Interviewer: The target is a Tumebacillus protein containing an RNA polymerase sigma factor 70 region 4 type 2 domain: MGMVKRDIDKGRRMADVFDYGSTAALKTALRSLHKLRLSAEQGCPTAQAILIDLKTALGEYKSDEVLGRVVVTDRQKEAIVLHLIDDRSLQETAQLLGVDPTAISHRVASGLKRMMHFLQTGRAA

The starting antibody Fv is: VH: EVQLVESGGGLVQPGGSLRLSCAASGFTISSYFIHWVRQAPGKGLEWVARIKPDAGNTNYADSVKGRFTISADTSKNTAYLQMNSLRAEDTAVYYCARGSDKSLFYGFDYWGQGTLVTVSS VL: DIQMTQSPSSLSASVGDRVTITCRASQDFIFGLAWYQQKPGKAPKLLIYSVDKLESGVPSRFSGSGSGTDFTLTISSLQPEDFATYYCQQLVSLPLTFGQGTKVEIK

Where do they meet?

Designer: At a mostly helical site, where target Val81, Leu82, Ile85, Leu96 and Leu97 offer hydrophobic surface among charged residues such as Asp74 and Glu78. HC and LC mark the antibody's heavy and light chains, each numbered sequentially. All structures and binding outcomes here are computational estimates, and none has been measured.

Interviewer: What does HC leucine 104 to proline do in CDR-H3?

Designer: It is predicted to be very harmful. The leucine rests against target Leu96 and Leu97, and its backbone hydrogen-bonds to Glu78. Proline lacks a backbone NH and might lose both interactions, though the mutant cannot be placed reliably.

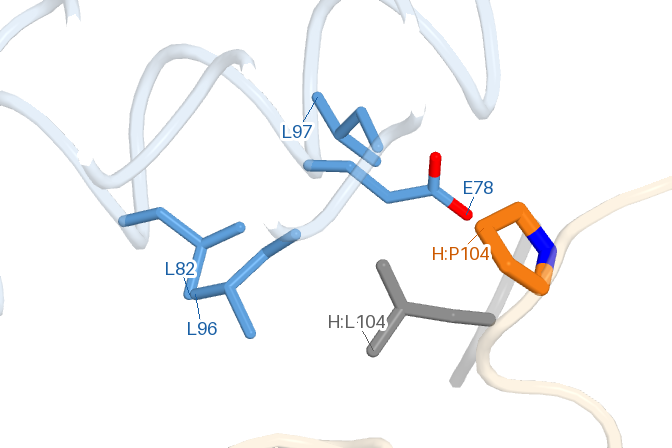
HC leucine 104 (gray) to proline (orange), with target Glu78, Leu82, Leu96 and Leu97 (blue). These views use one predicted model apiece and draw its polar contacts as dashes; the description keeps to bonds found in a majority of the models.

Interviewer: And next door, HC serine 103 to arginine?

Designer: Predicted binding is much weaker. Serine's hydrogen bond to target Glu78 becomes mere packing, and the loop loses hydrogen bonds to target Asp74 and Arg75. Despite its complementary charge, arginine seems too large here.

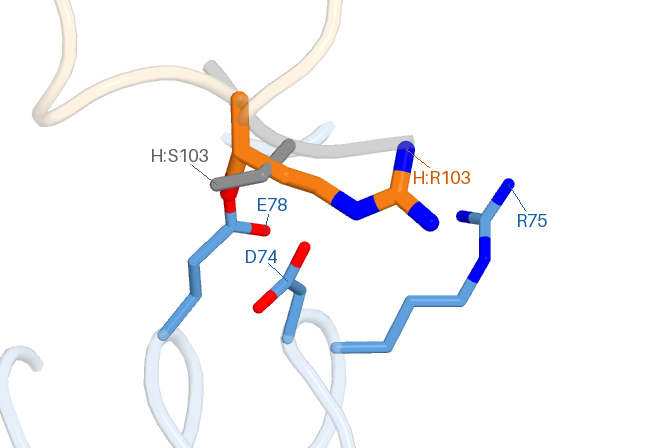
HC serine 103 to arginine, with target Asp74, Arg75 and Glu78.

Interviewer: What about LC phenylalanine 29 to glycine, in CDR-L1?

Designer: That is predicted to do considerable harm. The ring only grazes target His34 and Asp86, but without it LC Ile30 loses target Ile85 and LC Val92 loses target Leu82. It may support the loop's shape.

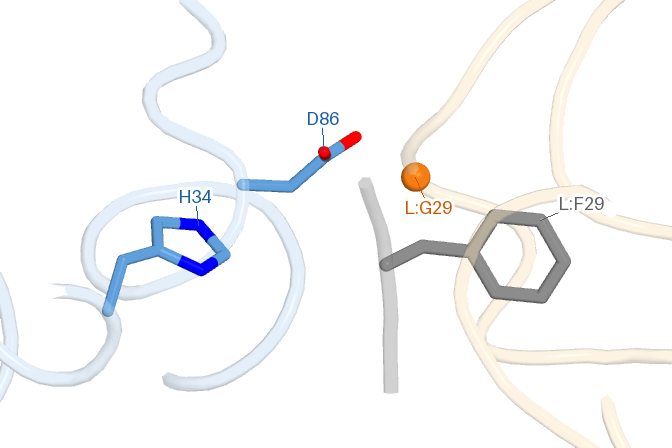
LC phenylalanine 29 to glycine, with target His34 and Asp86.

Interviewer: Suppose we combine LC aspartate 28 to serine, phenylalanine 31 to tryptophan and, in CDR-L3, serine 93 to threonine?

Designer: This mutant is predicted to bind more tightly and becomes the parent. LC Trp31 keeps phenylalanine's contacts with target Lys77 and Val81, reaches Leu58 and hydrogen-bonds to Glu60. LC Ser28 gives up a salt bridge to target Arg37, LC Thr93 makes little contact, and LC Gln27 gains a hydrogen bond to target Arg88. No single substitution can take the credit.

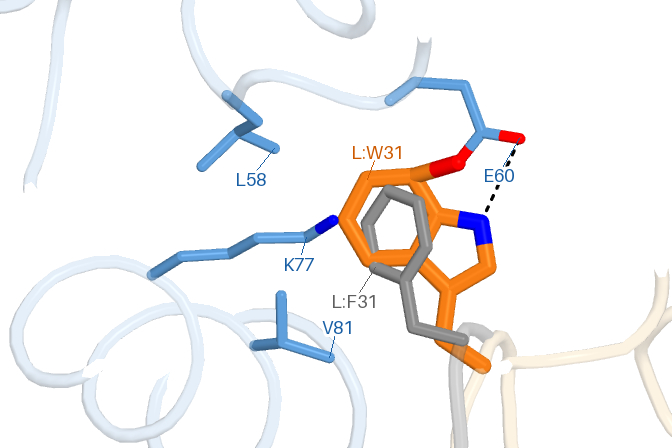
LC phenylalanine 31 to tryptophan, with target Leu58, Glu60, Lys77 and Val81.

Interviewer: How does LC leucine 94 to serine fare in CDR-L3?

Designer: It is predicted to bind more weakly than the new parent. Leucine lies against target Gln95 and Leu96, whereas small, polar serine hardly reaches Leu96, probably leaving hydrophobic surface uncovered.

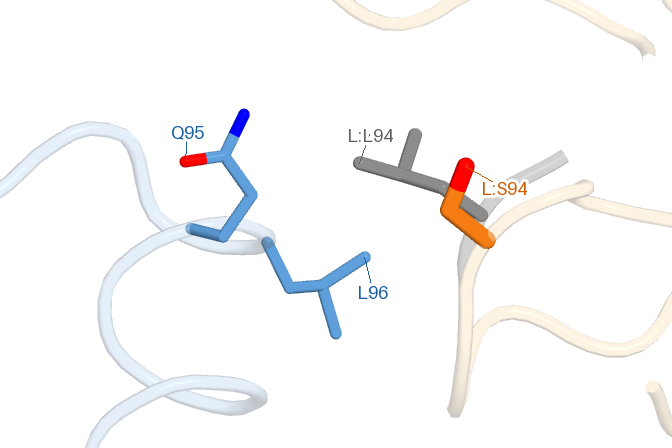
LC leucine 94 to serine, with target Gln95 and Leu96.

Interviewer: And LC leucine 91 to valine, in the same loop?

Designer: The prediction is much weaker binding. Leucine only brushes target Leu96, and the mutant has no dependable modelled arrangement, so contacts don't explain this.

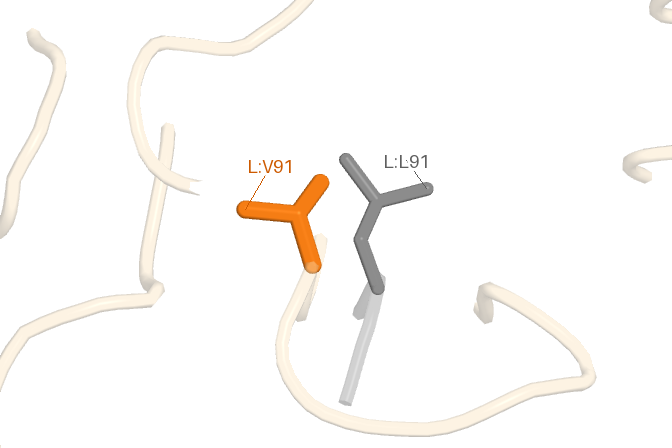
LC leucine 91 to valine, with no target residue near enough to draw.

Interviewer: What of LC leucine 94 to phenylalanine?

Designer: It is predicted to be harmful, although the ring still meets target Gln95 and Leu96. Taken with serine, that suggests the position prefers leucine's size and shape as well as its hydrophobicity.

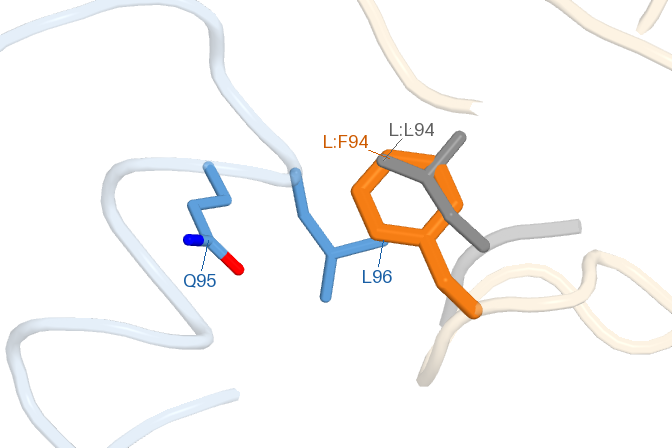
LC leucine 94 to phenylalanine, with target Gln95 and Leu96.

Interviewer: Back in CDR-H3, HC phenylalanine 105 to tryptophan?

Designer: Binding is predicted to weaken. Tryptophan retains target Glu78, Val81 and Leu82 and adds Tyr61, but HC Asp101 loses its backbone hydrogen bond to target Arg75. The larger ring may displace the loop.

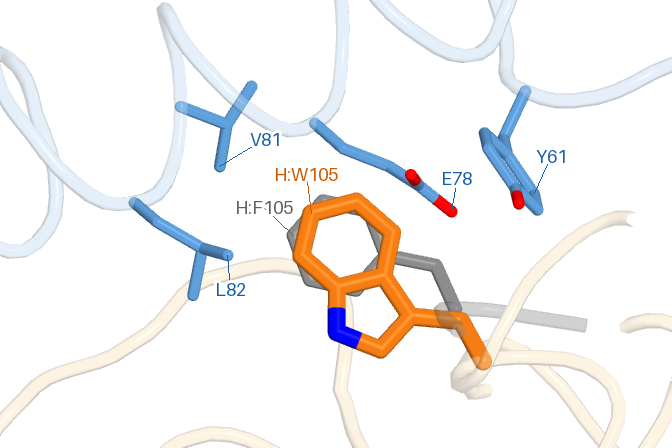
HC phenylalanine 105 to tryptophan, with target Tyr61, Glu78, Val81 and Leu82.

Interviewer: How about HC phenylalanine 33 to tyrosine in CDR-H1, with LC phenylalanine 29 to arginine and LC threonine 93 to leucine?

Designer: Together they are predicted to be very harmful. In the parent, HC Phe33 leans on target Leu97, while both LC residues make marginal contact. The mutant yields no trustworthy complex, so the cause stays open.

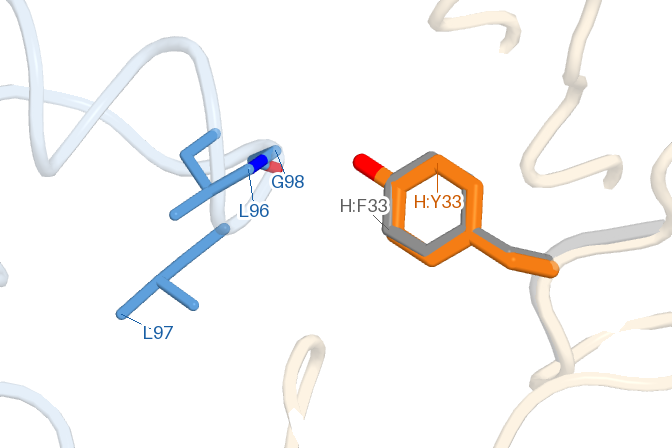
HC phenylalanine 33 to tyrosine, overlaid on the parent's pose, with target Leu96, Leu97 and Gly98.

Interviewer: And HC aspartate 101 to glutamate, with LC phenylalanine 29 to isoleucine and LC leucine 96 to methionine?

Designer: This mutant is predicted to bind more weakly. HC Glu101 loses the backbone hydrogen bond to target Arg75, and LC Ile29 has no lasting contact. LC Met96, like the leucine, only skims target Leu96. HC Phe105 also loses target Leu82, but the blame can't be apportioned.

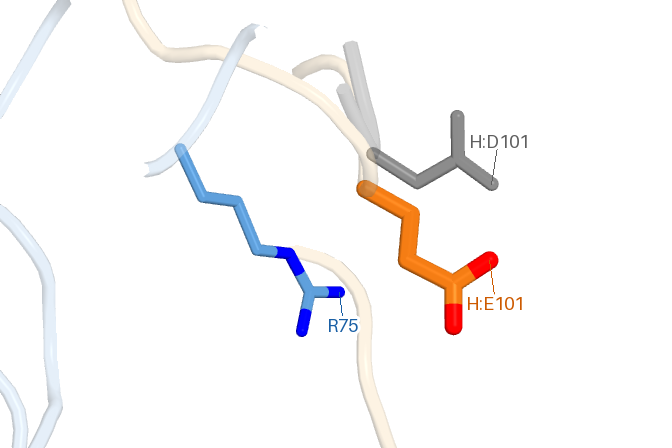
HC aspartate 101 to glutamate, with target Arg75.

Interviewer: What happens with HC aspartate 101 to asparagine, LC tyrosine 49 to serine in the framework, and LC leucine 94 to phenylalanine?

Designer: The set is predicted to be harmful. HC Asn101 keeps the bond to target Arg75, and LC position 49 makes no steady contact either way. LC Phe94 still meets target Gln95 and Leu96, but it is unfavorable alone and may contribute here.

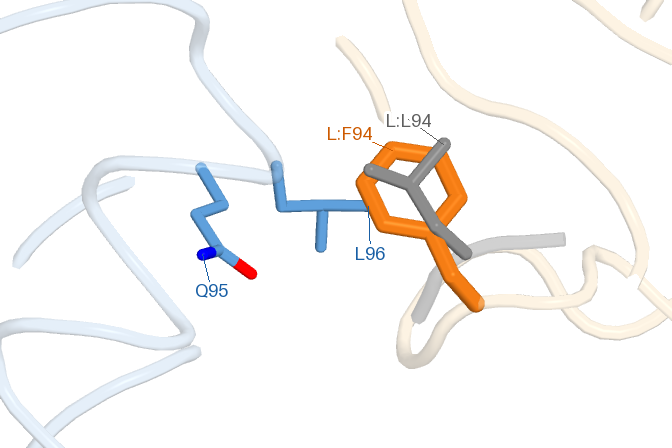
LC leucine 94 to phenylalanine in the combined mutant, with target Gln95 and Leu96.

Interviewer: What does LC tryptophan 31 to tyrosine do?

Designer: It is predicted to be helpful and is carried forward. Tyrosine keeps target Lys77 and Val81 while releasing Leu58 and Glu60. Elsewhere, LC Phe29 and Val92 settle against target Asp86 and Arg88, and LC Thr93 hydrogen-bonds to target Glu92. The smaller ring may let the light chain seat better.

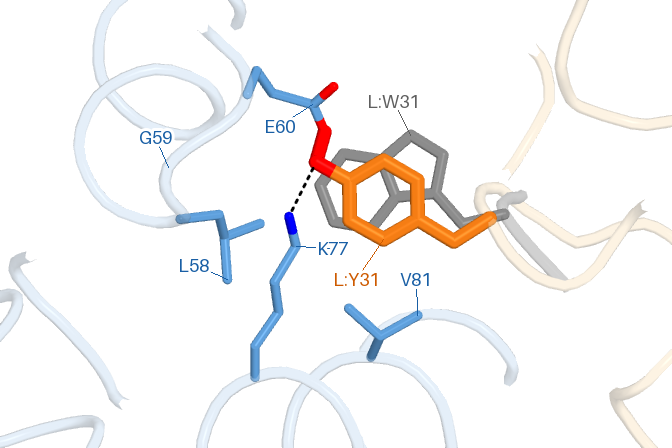
LC tryptophan 31 to tyrosine, with target Leu58, Glu60, Lys77 and Val81.

Interviewer: And HC arginine 50 to alanine, in CDR-H2?

Designer: Tighter binding is predicted, making this the parent. Arginine's hydrogen bonds to the backbone of target Gln95 and Leu96 disappear, and alanine makes no regular contact. However, HC Asn57 and Asn59 now hydrogen-bond to target Gln95, and HC Phe33 reaches target Gly98. Removing the long side chain plausibly lets its neighbors approach.

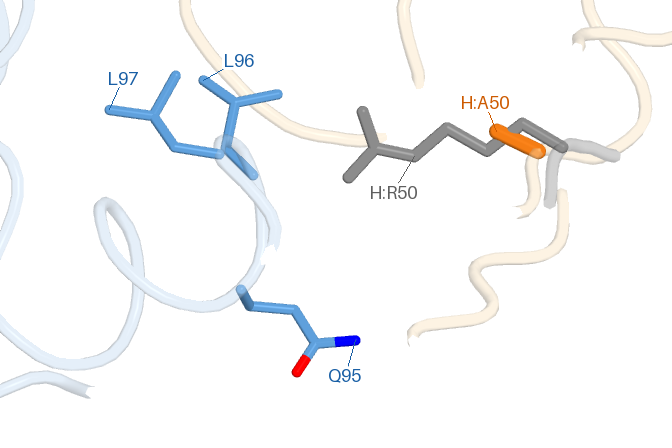
HC arginine 50 to alanine, with target Gln95, Leu96 and Leu97.

Interviewer: In CDR-L1, what about LC isoleucine 30 to proline?

Designer: It is predicted to bind far more weakly. Isoleucine contacts target Ile85 and makes a backbone hydrogen bond to Asp86. Proline touches target Val81 and Asp86 without that bond, and LC residues 27 to 29 each lose a contact, suggesting a distorted loop.

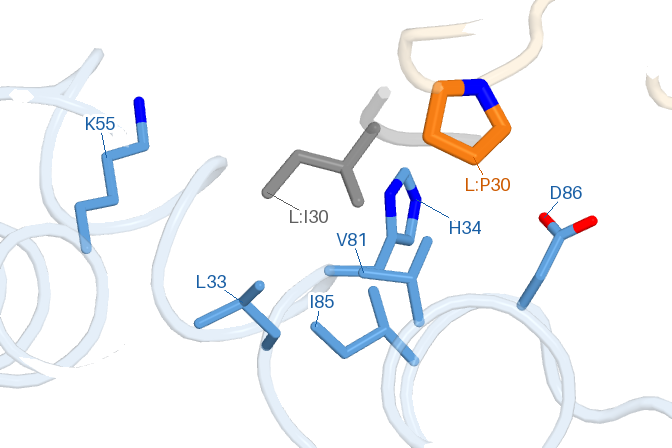
LC isoleucine 30 to proline, with target His34, Val81, Ile85 and Asp86.

Interviewer: And HC serine 103 to proline, HC leucine 104 to phenylalanine and LC tyrosine 49 to glycine together?

Designer: They are predicted to be very harmful. HC Pro103 lacks serine's hydrogen bond to target Glu78. HC Phe104 turns from target Leu96 and Leu97 toward Asp74 and Lys77, while HC Phe105 takes its place, leaving target Glu78 and Val81. LC position 49 remains out of contact. CDR-H3 appears rearranged, though no substitution is isolated.

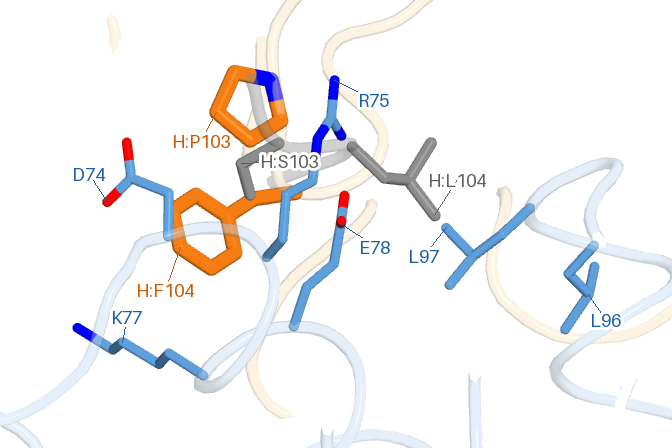
HC leucine 104 to phenylalanine and serine 103 to proline, with target Asp74, Lys77, Glu78, Leu96 and Leu97.

Interviewer: Which design is best overall?

Designer: The one carrying HC Ala50 with LC Ser28, Tyr31 and Thr93, which is predicted to bind far more tightly than the start: VH: EVQLVESGGGLVQPGGSLRLSCAASGFTISSYFIHWVRQAPGKGLEWVAAIKPDAGNTNYADSVKGRFTISADTSKNTAYLQMNSLRAEDTAVYYCARGSDKSLFYGFDYWGQGTLVTVSS VL: DIQMTQSPSSLSASVGDRVTITCRASQSFIYGLAWYQQKPGKAPKLLIYSVDKLESGVPSRFSGSGSGTDFTLTISSLQPEDFATYYCQQLVTLPLTFGQGTKVEIK

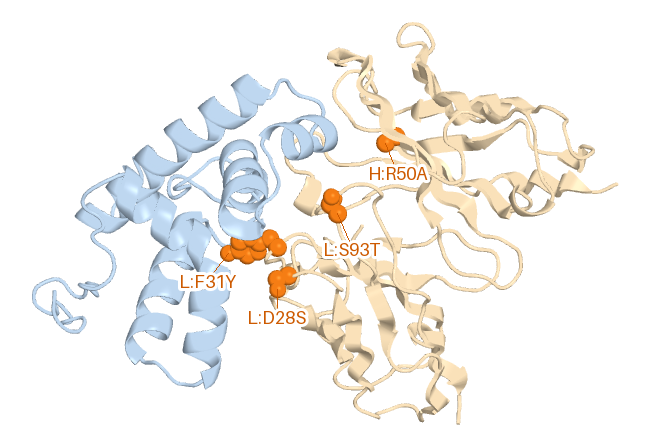
The final complex, with the target pale blue, the antibody pale orange and the changed side chains as orange spheres.

Interviewer: So what does this target want from a binder?

Designer: The predictions favor well-fitted hydrophobic side chains: HC Leu104 on target Leu96 and Leu97, HC Phe105 on target Val81 and Leu82, LC Ile30 on target Ile85, and LC Leu94 on target Gln95 and Leu96. Against target Lys77 and Val81, they prefer tyrosine to tryptophan at LC 31.

Around that core, they favor hydrogen bonds from a small HC Ser103 to target Glu78, and from the antibody's backbone to target Arg75, Glu78 and Asp86. A small residue at HC 50 seems to help CDR-H2 engage target Gln95.

They disfavor proline at these hydrogen-bonding positions, extra bulk at HC 103, HC 105 or LC 94, and serine at LC 94. They also argue against trimming LC Phe29 or Leu91, because even a residue with little target contact may support those that carry the interface.